Designing a nanobody against a Turicibacter phosphatase-domain protein

A glutamate at the end of an acidic helix sits in the middle of the site considered here, on a tyrosine specific protein phosphatases domain-containing protein from Turicibacter. The binder is a nanobody of 115 residues. All structures and outcomes below come from structure prediction rather than measurement, and real binding may differ.

Target sequence: MEIKIMSQQEAQNWSYDQWMGVALLISILGTHSKIPTFYKNPRIIEKISLTFDDIQTVQENHTLLSEEHCLQIRDFVLEHAEEVECIVIHCYTGVSRAAAIAFAICHLLNLDDTWIWVSERYYPNKYCVHKLNRVLNLGLTEQDIQSRYQYKEKKHQLS

Starting nanobody: QVQLQESGGGLVQAGGSLRLSCAASGSTVSTNLMTWYRQAPGKQREWVATMRRSGKIHYASSVEGRFTLSRDNAKNTVYLQMNSLKPEDTAVYYCNLMDSLQGYWGQGTQVTVSS

Predicted complex (target, then binder):
């Protein structure tokens, strides 16, 4: 099972020209984003779209990740994960929102999440990580989460 | 221990037919994701067809209408019926079984389509 984090452009390109097996696509859009067009590739067997913004607190005309969003992601993944080889999650940049969702999916499927935290490409949205952990009962302690972000902070200071 | 054995490959003229088989042991074809891939020399491995656990089947656009995926639960085997074969179908064909998020591969079987 592979979990992939992509930018919106990378996911659009991936939908046209991929040799990987059957996949799920989780599309994360911003409240004011245009809906992207994906090629209707037969290997993308299921797709879900969710709308929430890359924010940490309530902001006017913006949407935080909701409890309903978390449950939709869980139900989608648990229903289909054993029928695919790959789960692709994208947001606009593929850095923050998609990385937080990928973190949650790794824990839902009992897969290692280290690759998200050691990579310089990702910085999971903190609000999303905490909400997903609580709502989906992923079982991480506050210390487990804090140590992951402390690793990111130390790596940033040293580079 | 999950094992997969592919068979049925060979040399065939363009327009001909072959039936590939994938026999599984240590796991069950009817309750797991079953996929055929192919890889031609010098190319990346290409997805061909998948049977979902429900029995729903998905085909790559390049083979849809020519290839048919089926299973025989009593023999714990999946089949890929390949009709109207083209030289472009020449490849080693691999079977994959996904059980509990773990993928298992067969050794592959060679299909060669002459013009």
């Amino acid at each position: 099972m592979e979990i992939k984090i992509m930018s919106q452009q990378e996911a659009q390109n991936w939908s046209y020209d991929q040799w990987m097996g059957v996949a799920l696509l989780i599309s994360i859009l911003g409240t004011h984003s245009k809906i992207p067009t994906f090629y209707k590739n037969p290997r993308i067997i299921e797709k879900i779209s969710l709308t929430f913004d890359d924010i940490q607190t309530v902001q006017e005309n913006h949407t935080l990740l909701s409890e309903e969003h978390c449950l939709q992601i869980r139900d989608f993944v648990l229903e289909h994960a054993e029928e695919v080889e790959c789960i692709v999650i994208h947001c606009y940049t593929g850095v923050s929102r998609a990385a937080a969702i990928a973190f949650a999916i790794c824990h839902l499927l009992n897969l290692d999440d280290t690759w998200i935290w050691v990579s310089e490409r990702y910085y999971p949205n903190k609000y999303c990580v905490h909400k997903l952990n609580r709502v989906l009962n992923l079982g991480l302690t506050e210390q487990d989460i804090q140590s992951r972000y402390q690793y990111k902070e130390k790596k940033h200071q040293l580079s | 221990q999950v094992q997969l054995q592919e068979s049925g490959g060979g040399l065939v003229q363009a327009g001909g037919s072959l039936r590939l088989s994938c026999a599984a042991s240590g796991s069950t074809v009817s309750t797991n994701l079953m996929t055929w891939y192919r890889q031609a020399p010098g190319k990346q491995r290409e997805w061909v067809a998948t049977m979902r656990r429900s029995g729903k089947i998905h085909y790559a656009s390049s083979v849809e209408g020519r290839f048919t995926l089926s299973r025989d639960n009593a023999k714990n085997t999946v089949y890929l019926q390949m009709n109207s074969l083209k030289p472009e179908d020449t490849a080693v064909y691999y079977c994959n079984l996904m059980d509990s998020l773990q993928g298992y591969w067969g050794q592959g079987t060679q299909v060669t389509v002459s013009s």

Numbering is sequential along each chain, with no antibody scheme. The central glutamate is target E83, which shares its helix with E79, H80, A81 and E82. Target V84 and E85 follow in a loop, and I45 and E46 lie nearby. Every substitution is in the nanobody, and each variant is compared with the parent, the best design up to that point.

Variant 1. What does N32H/L33R/Y59W do to the starting design? In CDR1, N32 has no steady target contact, while L33 packs against target V22, E83 and V84. Y59 in CDR2 only grazes target P42. Result: A predicted gain, and this becomes the parent. R33 rests against target E83 and forms a salt bridge with E85, while H32 and W59 remain peripheral. In CDR2, R52 gains a hydrogen bond to target H80, and R53 trades its salt bridge with E82 for a hydrogen bond to the E79 backbone. A positive charge plausibly suits this acidic patch, but the three substitutions share the credit here.

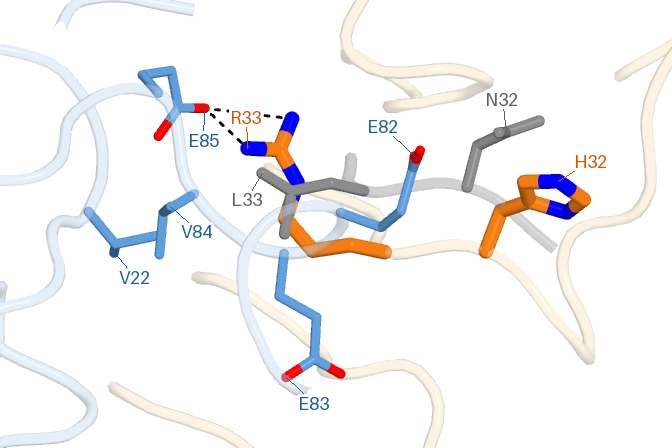
L33R and N32H near target V22, E83, V84 and E85, with old side chains in gray, new ones in orange and target residues in blue. In every panel, a dashed line is a polar contact in that particular model; the description keeps to bonds found in a majority of the models.

Variant 2. How does H58S/L101I compare? H58 in CDR2 lies against target I45. L101 in CDR3 nestles among target M1, A81, E82 and L109, and its backbone hydrogen-bonds to E82. Result: It underperforms badly in silico, and the model cannot place the nanobody reliably. Serine may be too small to reach I45, or isoleucine's branch near the backbone may fit the leucine site poorly.

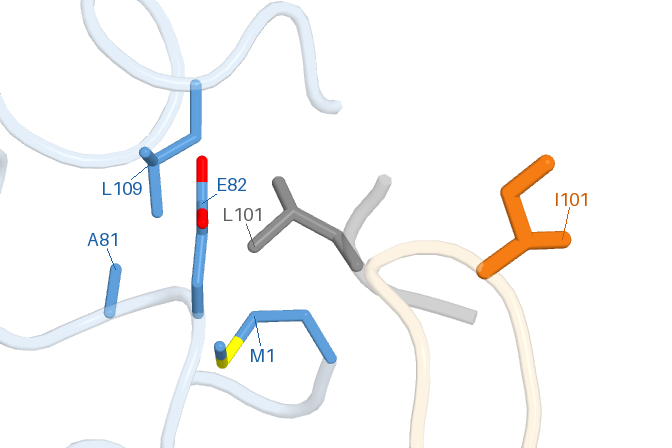
L101I with target M1, A81, E82 and L109.

Variant 3. What happens with M98R? M98 in CDR3 packs against target E82 and E85. Result: A large predicted loss, with no dependable binding arrangement. Arginine looks like a natural partner for these glutamates, so nearby opposite charge is evidently not enough in this parent.

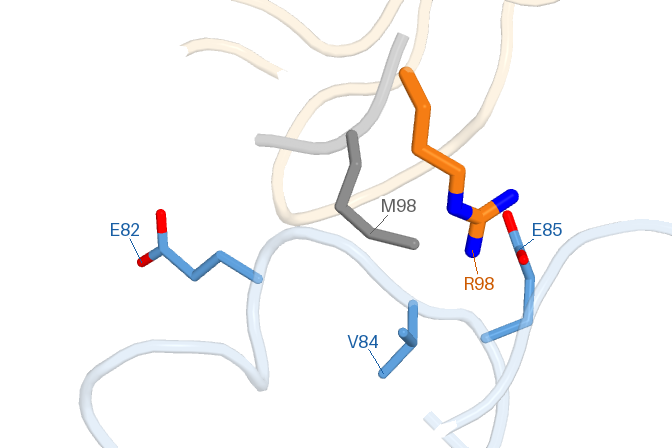
M98R with target E82, V84 and E85.

Variant 4. What follows from R33L, which restores the starting leucine? R33 lies along target E83 and pairs with E85. Result: Predicted binding is weaker. L33 again touches target V22, E83 and V84, and framework Y37 regains its packing on E85. The salt bridge is gone, however, as are the hydrogen bonds from R52 to target H80 and from R53 to the E79 backbone. This single substitution shows that R33 contributes, probably through both its own charge pair and the positioning of CDR2.

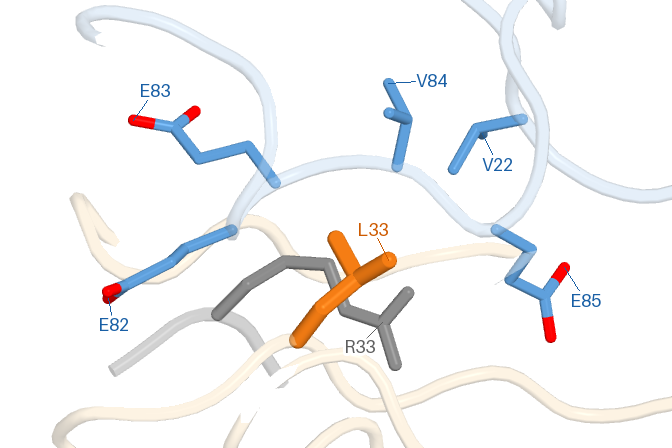
R33L with target V22, E83, V84 and E85.

Variant 5. How does R52T/R53K/S100R fare? R52 lies against target I45, forms salt bridges with E46 and E83, and hydrogen-bonds to H80. R53 pairs with target E83 and bonds to the E79 backbone. In CDR3, the backbone of S100 bonds to target E82. Result: It ranks far worse, and its position on the target is uncertain. Threonine has neither the reach nor the charge of R52, a likely cause, though the other substitutions may contribute.

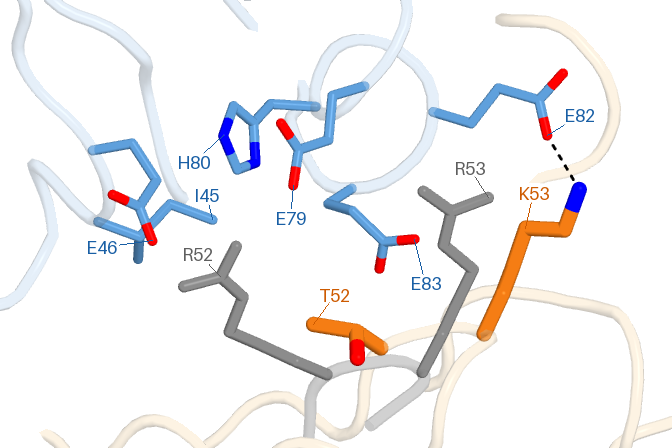
R52T and R53K with target I45, E46, E79, H80 and E83.

Variant 6. What is the effect of R33L/D99R/Q102E? R33 holds the salt bridge to target E85. In CDR3, D99 just brushes target E82, and Q102 has no lasting contact. Result: It is predicted to destabilize the complex. Neither R99 nor E102 engages the target steadily. L33 packs as in variant 4 and the same CDR2 hydrogen bonds disappear, so R33L could account for the loss.

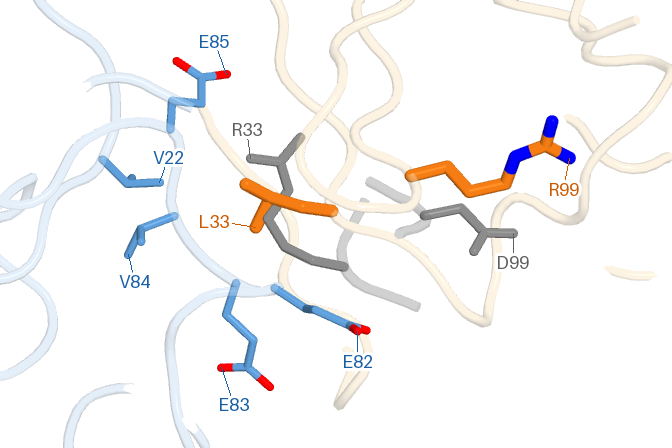
R33L and D99R near target V22, E82, E83 and E85.

Variant 7. And R33L/D99R with Q102 left in place? Again R33 starts on target E83 and E85, with D99 at the edge of E82. Result: This also underperforms in silico. L33 touches only target E83, and R99 finds no steady partner. Framework W47 gains a backbone hydrogen bond with target Q18, which apparently cannot make up for the lost salt bridge and CDR2 bonds.

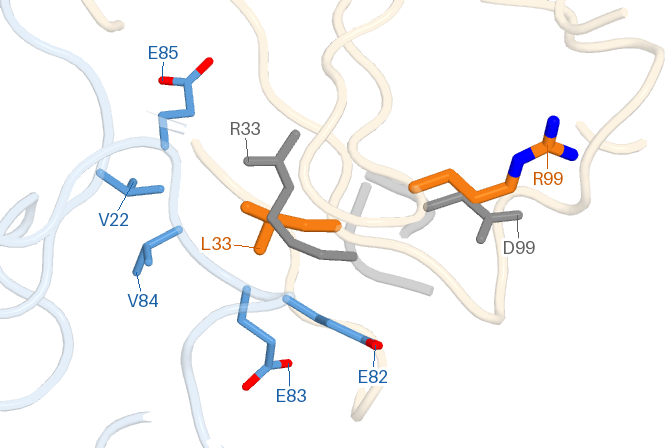
R33L and D99R with target E82, E83, V84 and E85.

Variant 8. Where does R33L/W59Y stand? R33 pairs with target E85, and W59 lightly touches target P42. Result: It ranks worse. Y59 is as marginal as the tryptophan, and L33 packs against target E83 and V84. R53 recovers its salt bridge with target E82 but loses its backbone bond to E83 and its bond to E79, while R52 lets go of H80. The pattern again points to position 33.

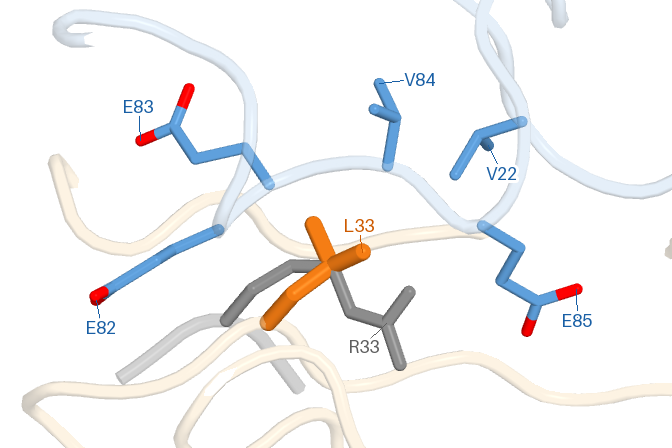
R33L with target V22, E83, V84 and E85.

Variant 9. What does S100N change? S100 hydrogen-bonds to target E82 through its backbone. Result: It is predicted to stabilize the complex and becomes the parent. N100 makes the same bond, so the contacts do not explain the gain. Asparagine may favor the local shape of CDR3.

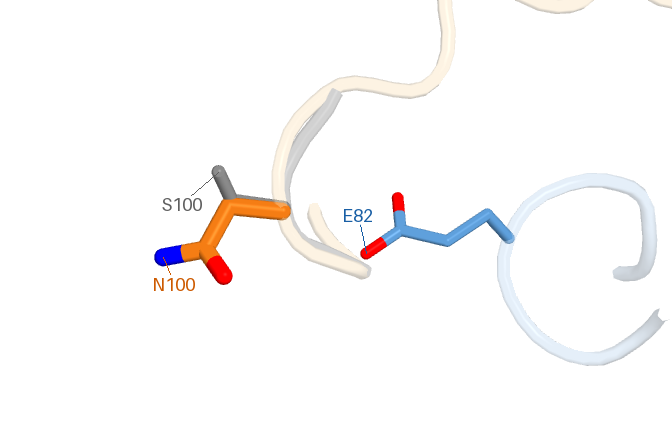
S100N with target E82.

Variant 10. How does H58Y/M98R/L101N perform? H58 meets target I45, M98 lies against target E82 and E85, and L101 sits among target A81, E82 and L109. Result: Predicted binding is much weaker, and no reliable placement emerges. Polar asparagine seems a poor match for the nonpolar A81 and L109, but M98R caused a large loss alone in variant 3, so the cause cannot be singled out.

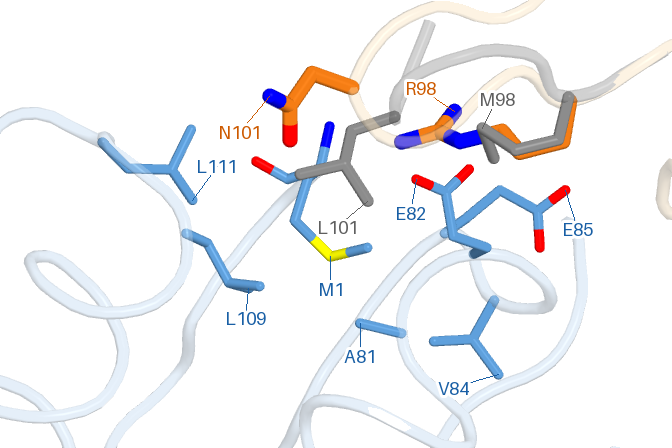
L101N and M98R, laid onto the parent's pose, with target A81, E82, E85 and L109.

Variant 11. What does M98R do now that N100 is present? M98 still packs against target E82 and E85. Result: Once more it ranks far worse, with no trustworthy model of the complex. N100 does not make this substitution tolerable.

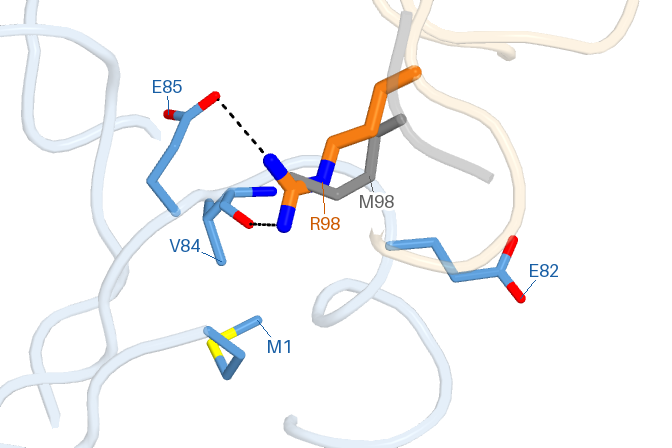
M98R with target M1, E82, V84 and E85.

Variant 12. What about M98R/D99R? M98 rests on target E82 and E85, and D99 skims E82. Result: The pair outperforms the parent in silico and replaces it. R98 forms a salt bridge with target E85, packs against V84 and hydrogen-bonds to the V84 backbone. L101 regains contact with target M1, while binder W105 leaves target M20. R99 itself only skims E82. Since M98R alone is a large loss, its value depends on position 99, perhaps because the neighboring aspartate diverts the arginine or alters the loop.

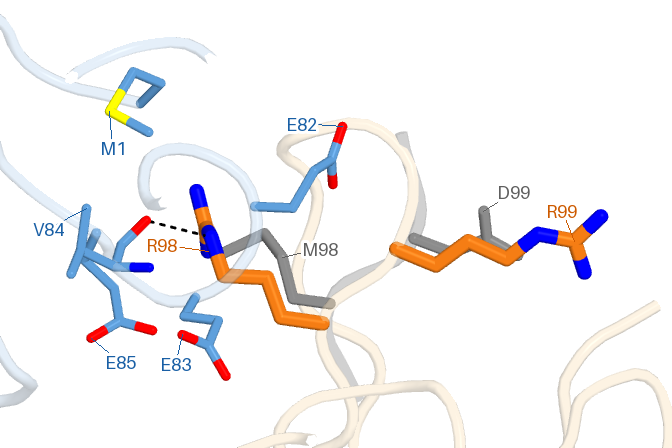
M98R and D99R with target E82, E83, V84 and E85.

Variant 13. What comes of R33L/N96Y/N100H? R33 pairs with target E85 and bonds to the E83 backbone. In CDR3, N96 grazes target E85, and the N100 backbone bonds to target E82. Result: A large predicted loss. Y96 packs against target E85 and hydrogen-bonds to it, but L33 keeps only packing on E83. H100 loses the bond to E82, and L101 slips off target M1 and A81. The new tyrosine contact seems unable to offset the loosening of CDR1 and the CDR3 tip.

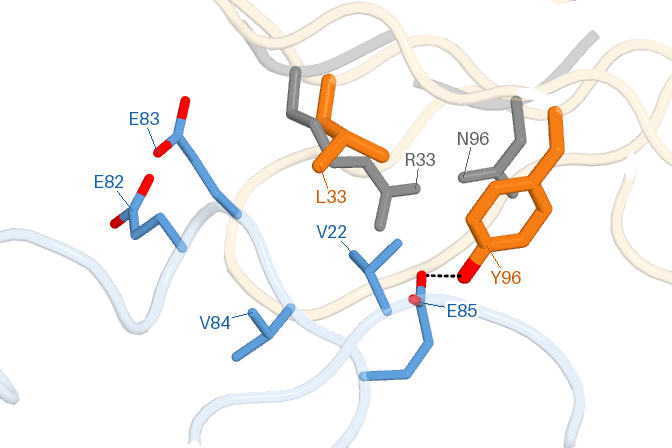
R33L and N96Y with target E83, V84 and E85.

Variant 14. Does reversing a charge with R99E matter? R99 makes only slight contact with target E82. Result: It ranks about the same, and the parent stays. E99 is equally peripheral. The gain in variant 12 therefore seems not to need positive charge at 99. R98 works beside arginine or glutamate but not beside aspartate, a difference the contacts leave unexplained.

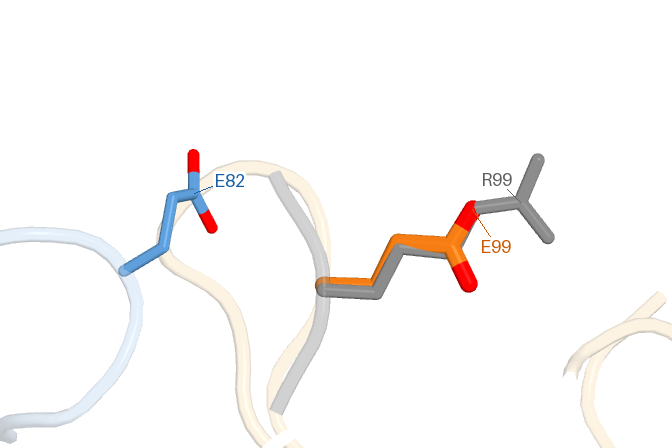
R99E with target E82.

Variant 15. How does R52L/R98K/L101E compare? R52 links target I45, E46, H80 and E83. R98 engages target V84 and E85, and L101 sits among target M1, A81, E82 and L109. Result: It is predicted to destabilize the complex severely, leaving its arrangement unresolved. Leucine cannot form salt bridges, lysine offers fewer hydrogen-bond donors than arginine, and E101 would bring negative charge close to target E82. Any of these could be responsible.

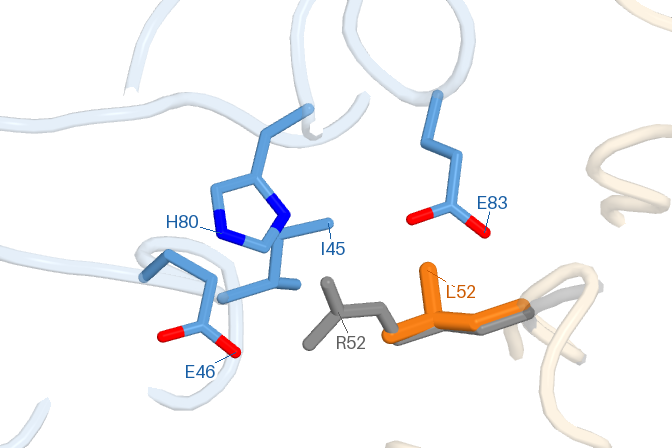
R52L, laid onto the parent's pose, with target I45, E46, H80 and E83.

Variant 16. What happens with R52K/N96T/L101G? R52 pairs with target E46 and E83, N96 brushes target E85, and L101 covers the patch around target L109. Result: It ranks far worse, and the model finds no convincing fit. Lysine keeps the charge but may not span the partners of R52. Glycine also removes the side-chain packing at 101, so this is no clean test of lysine.

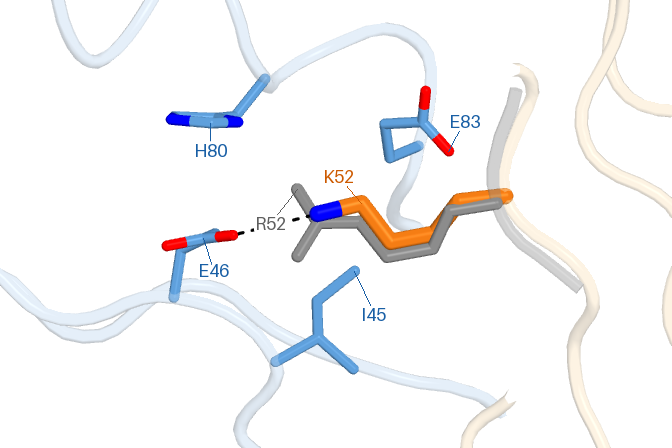
R52K with target I45, E46, H80 and E83.

Variant 17. What is the effect of R52Y/N100Y? R52 bridges target E46 and E83, and the N100 backbone bonds to target E82. Result: Predicted binding is much weaker, with the nanobody's position in doubt. A neutral, rigid ring probably cannot replace arginine between the glutamates, although Y100 may also disturb CDR3.

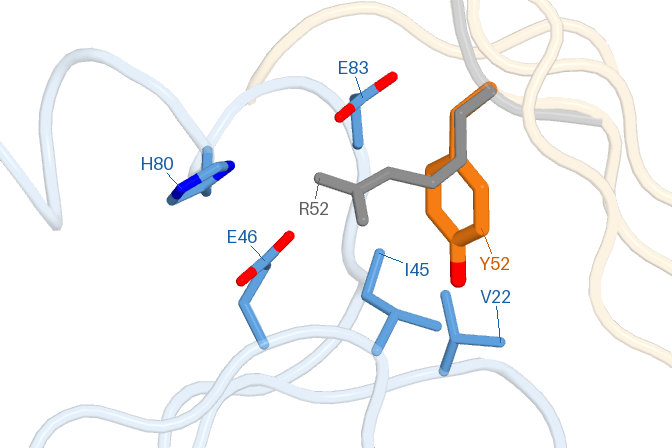
R52Y, laid onto the parent's pose, with target V22, I45, E46, H80 and E83.

Variant 18. How does R33K/R99G/L101A fare? R33 engages target E83 and E85, R99 grazes target E82, and L101 contacts target M1, A81, E82 and L109. Result: It underperforms badly in silico and cannot be placed with confidence. Alanine likely leaves the leucine site underfilled. Lysine may also miss bonds that R33 makes, and glycine may loosen CDR3.

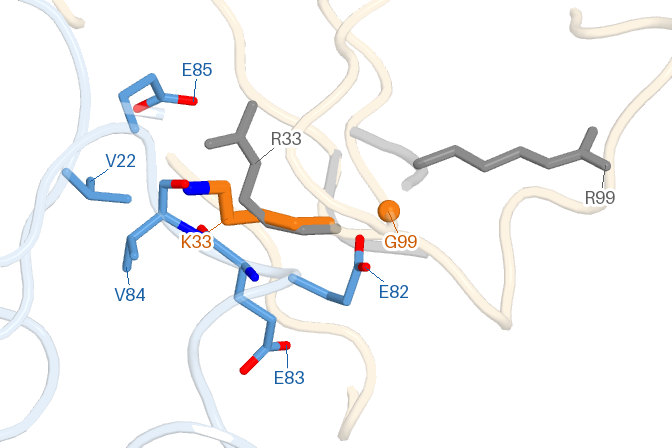
R33K and R99G, laid onto the parent's pose, with target V22, E82, E83 and E85.

The best design overall is variant 12, carrying N32H/L33R/Y59W/M98R/D99R/S100N. It ranks far better than the starting nanobody, and its interface is predicted with confidence.

Final nanobody: QVQLQESGGGLVQAGGSLRLSCAASGSTVSTHRMTWYRQAPGKQREWVATMRRSGKIHWASSVEGRFTLSRDNAKNTVYLQMNSLKPEDTAVYYCNLRRNLQGYWGQGTQVTVSS

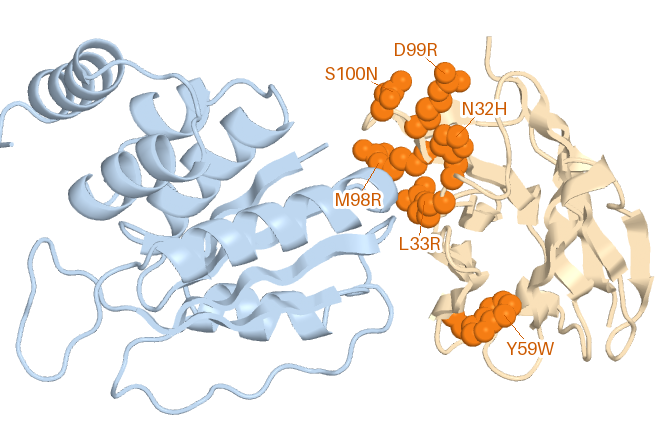
The whole final complex, with the target in pale blue, the binder in pale orange and side chains that differ from the start as orange spheres.

What does this target want from a binder? The predictions favor arginines that combine salt bridges with hydrogen bonds to the target backbone. Binder R52 and R53 surround target E83 and extend to I45, E46, E79 and H80, while binder R33 and R98 converge on target E85. The evidence is most direct for R33 over leucine. R98 is favored only when D99 is also replaced, and arginine or glutamate serves there. Asparagine is preferred to serine at 100.

Around this charged center, the modelled interface relies on packing: binder L101 against target M1, A81 and L109, binder H58 against target I45, and the unaltered framework residues Y37, R45 and W47 against the surface around target M20, G21 and V22. Every variant that replaces R52, H58 or L101 is a large predicted loss, although none changes them alone. The predictions thus favor keeping those three residues, and avoiding leucine at 33, arginine at 98 beside D99, and the assumption that any added positive charge will help on an acidic surface.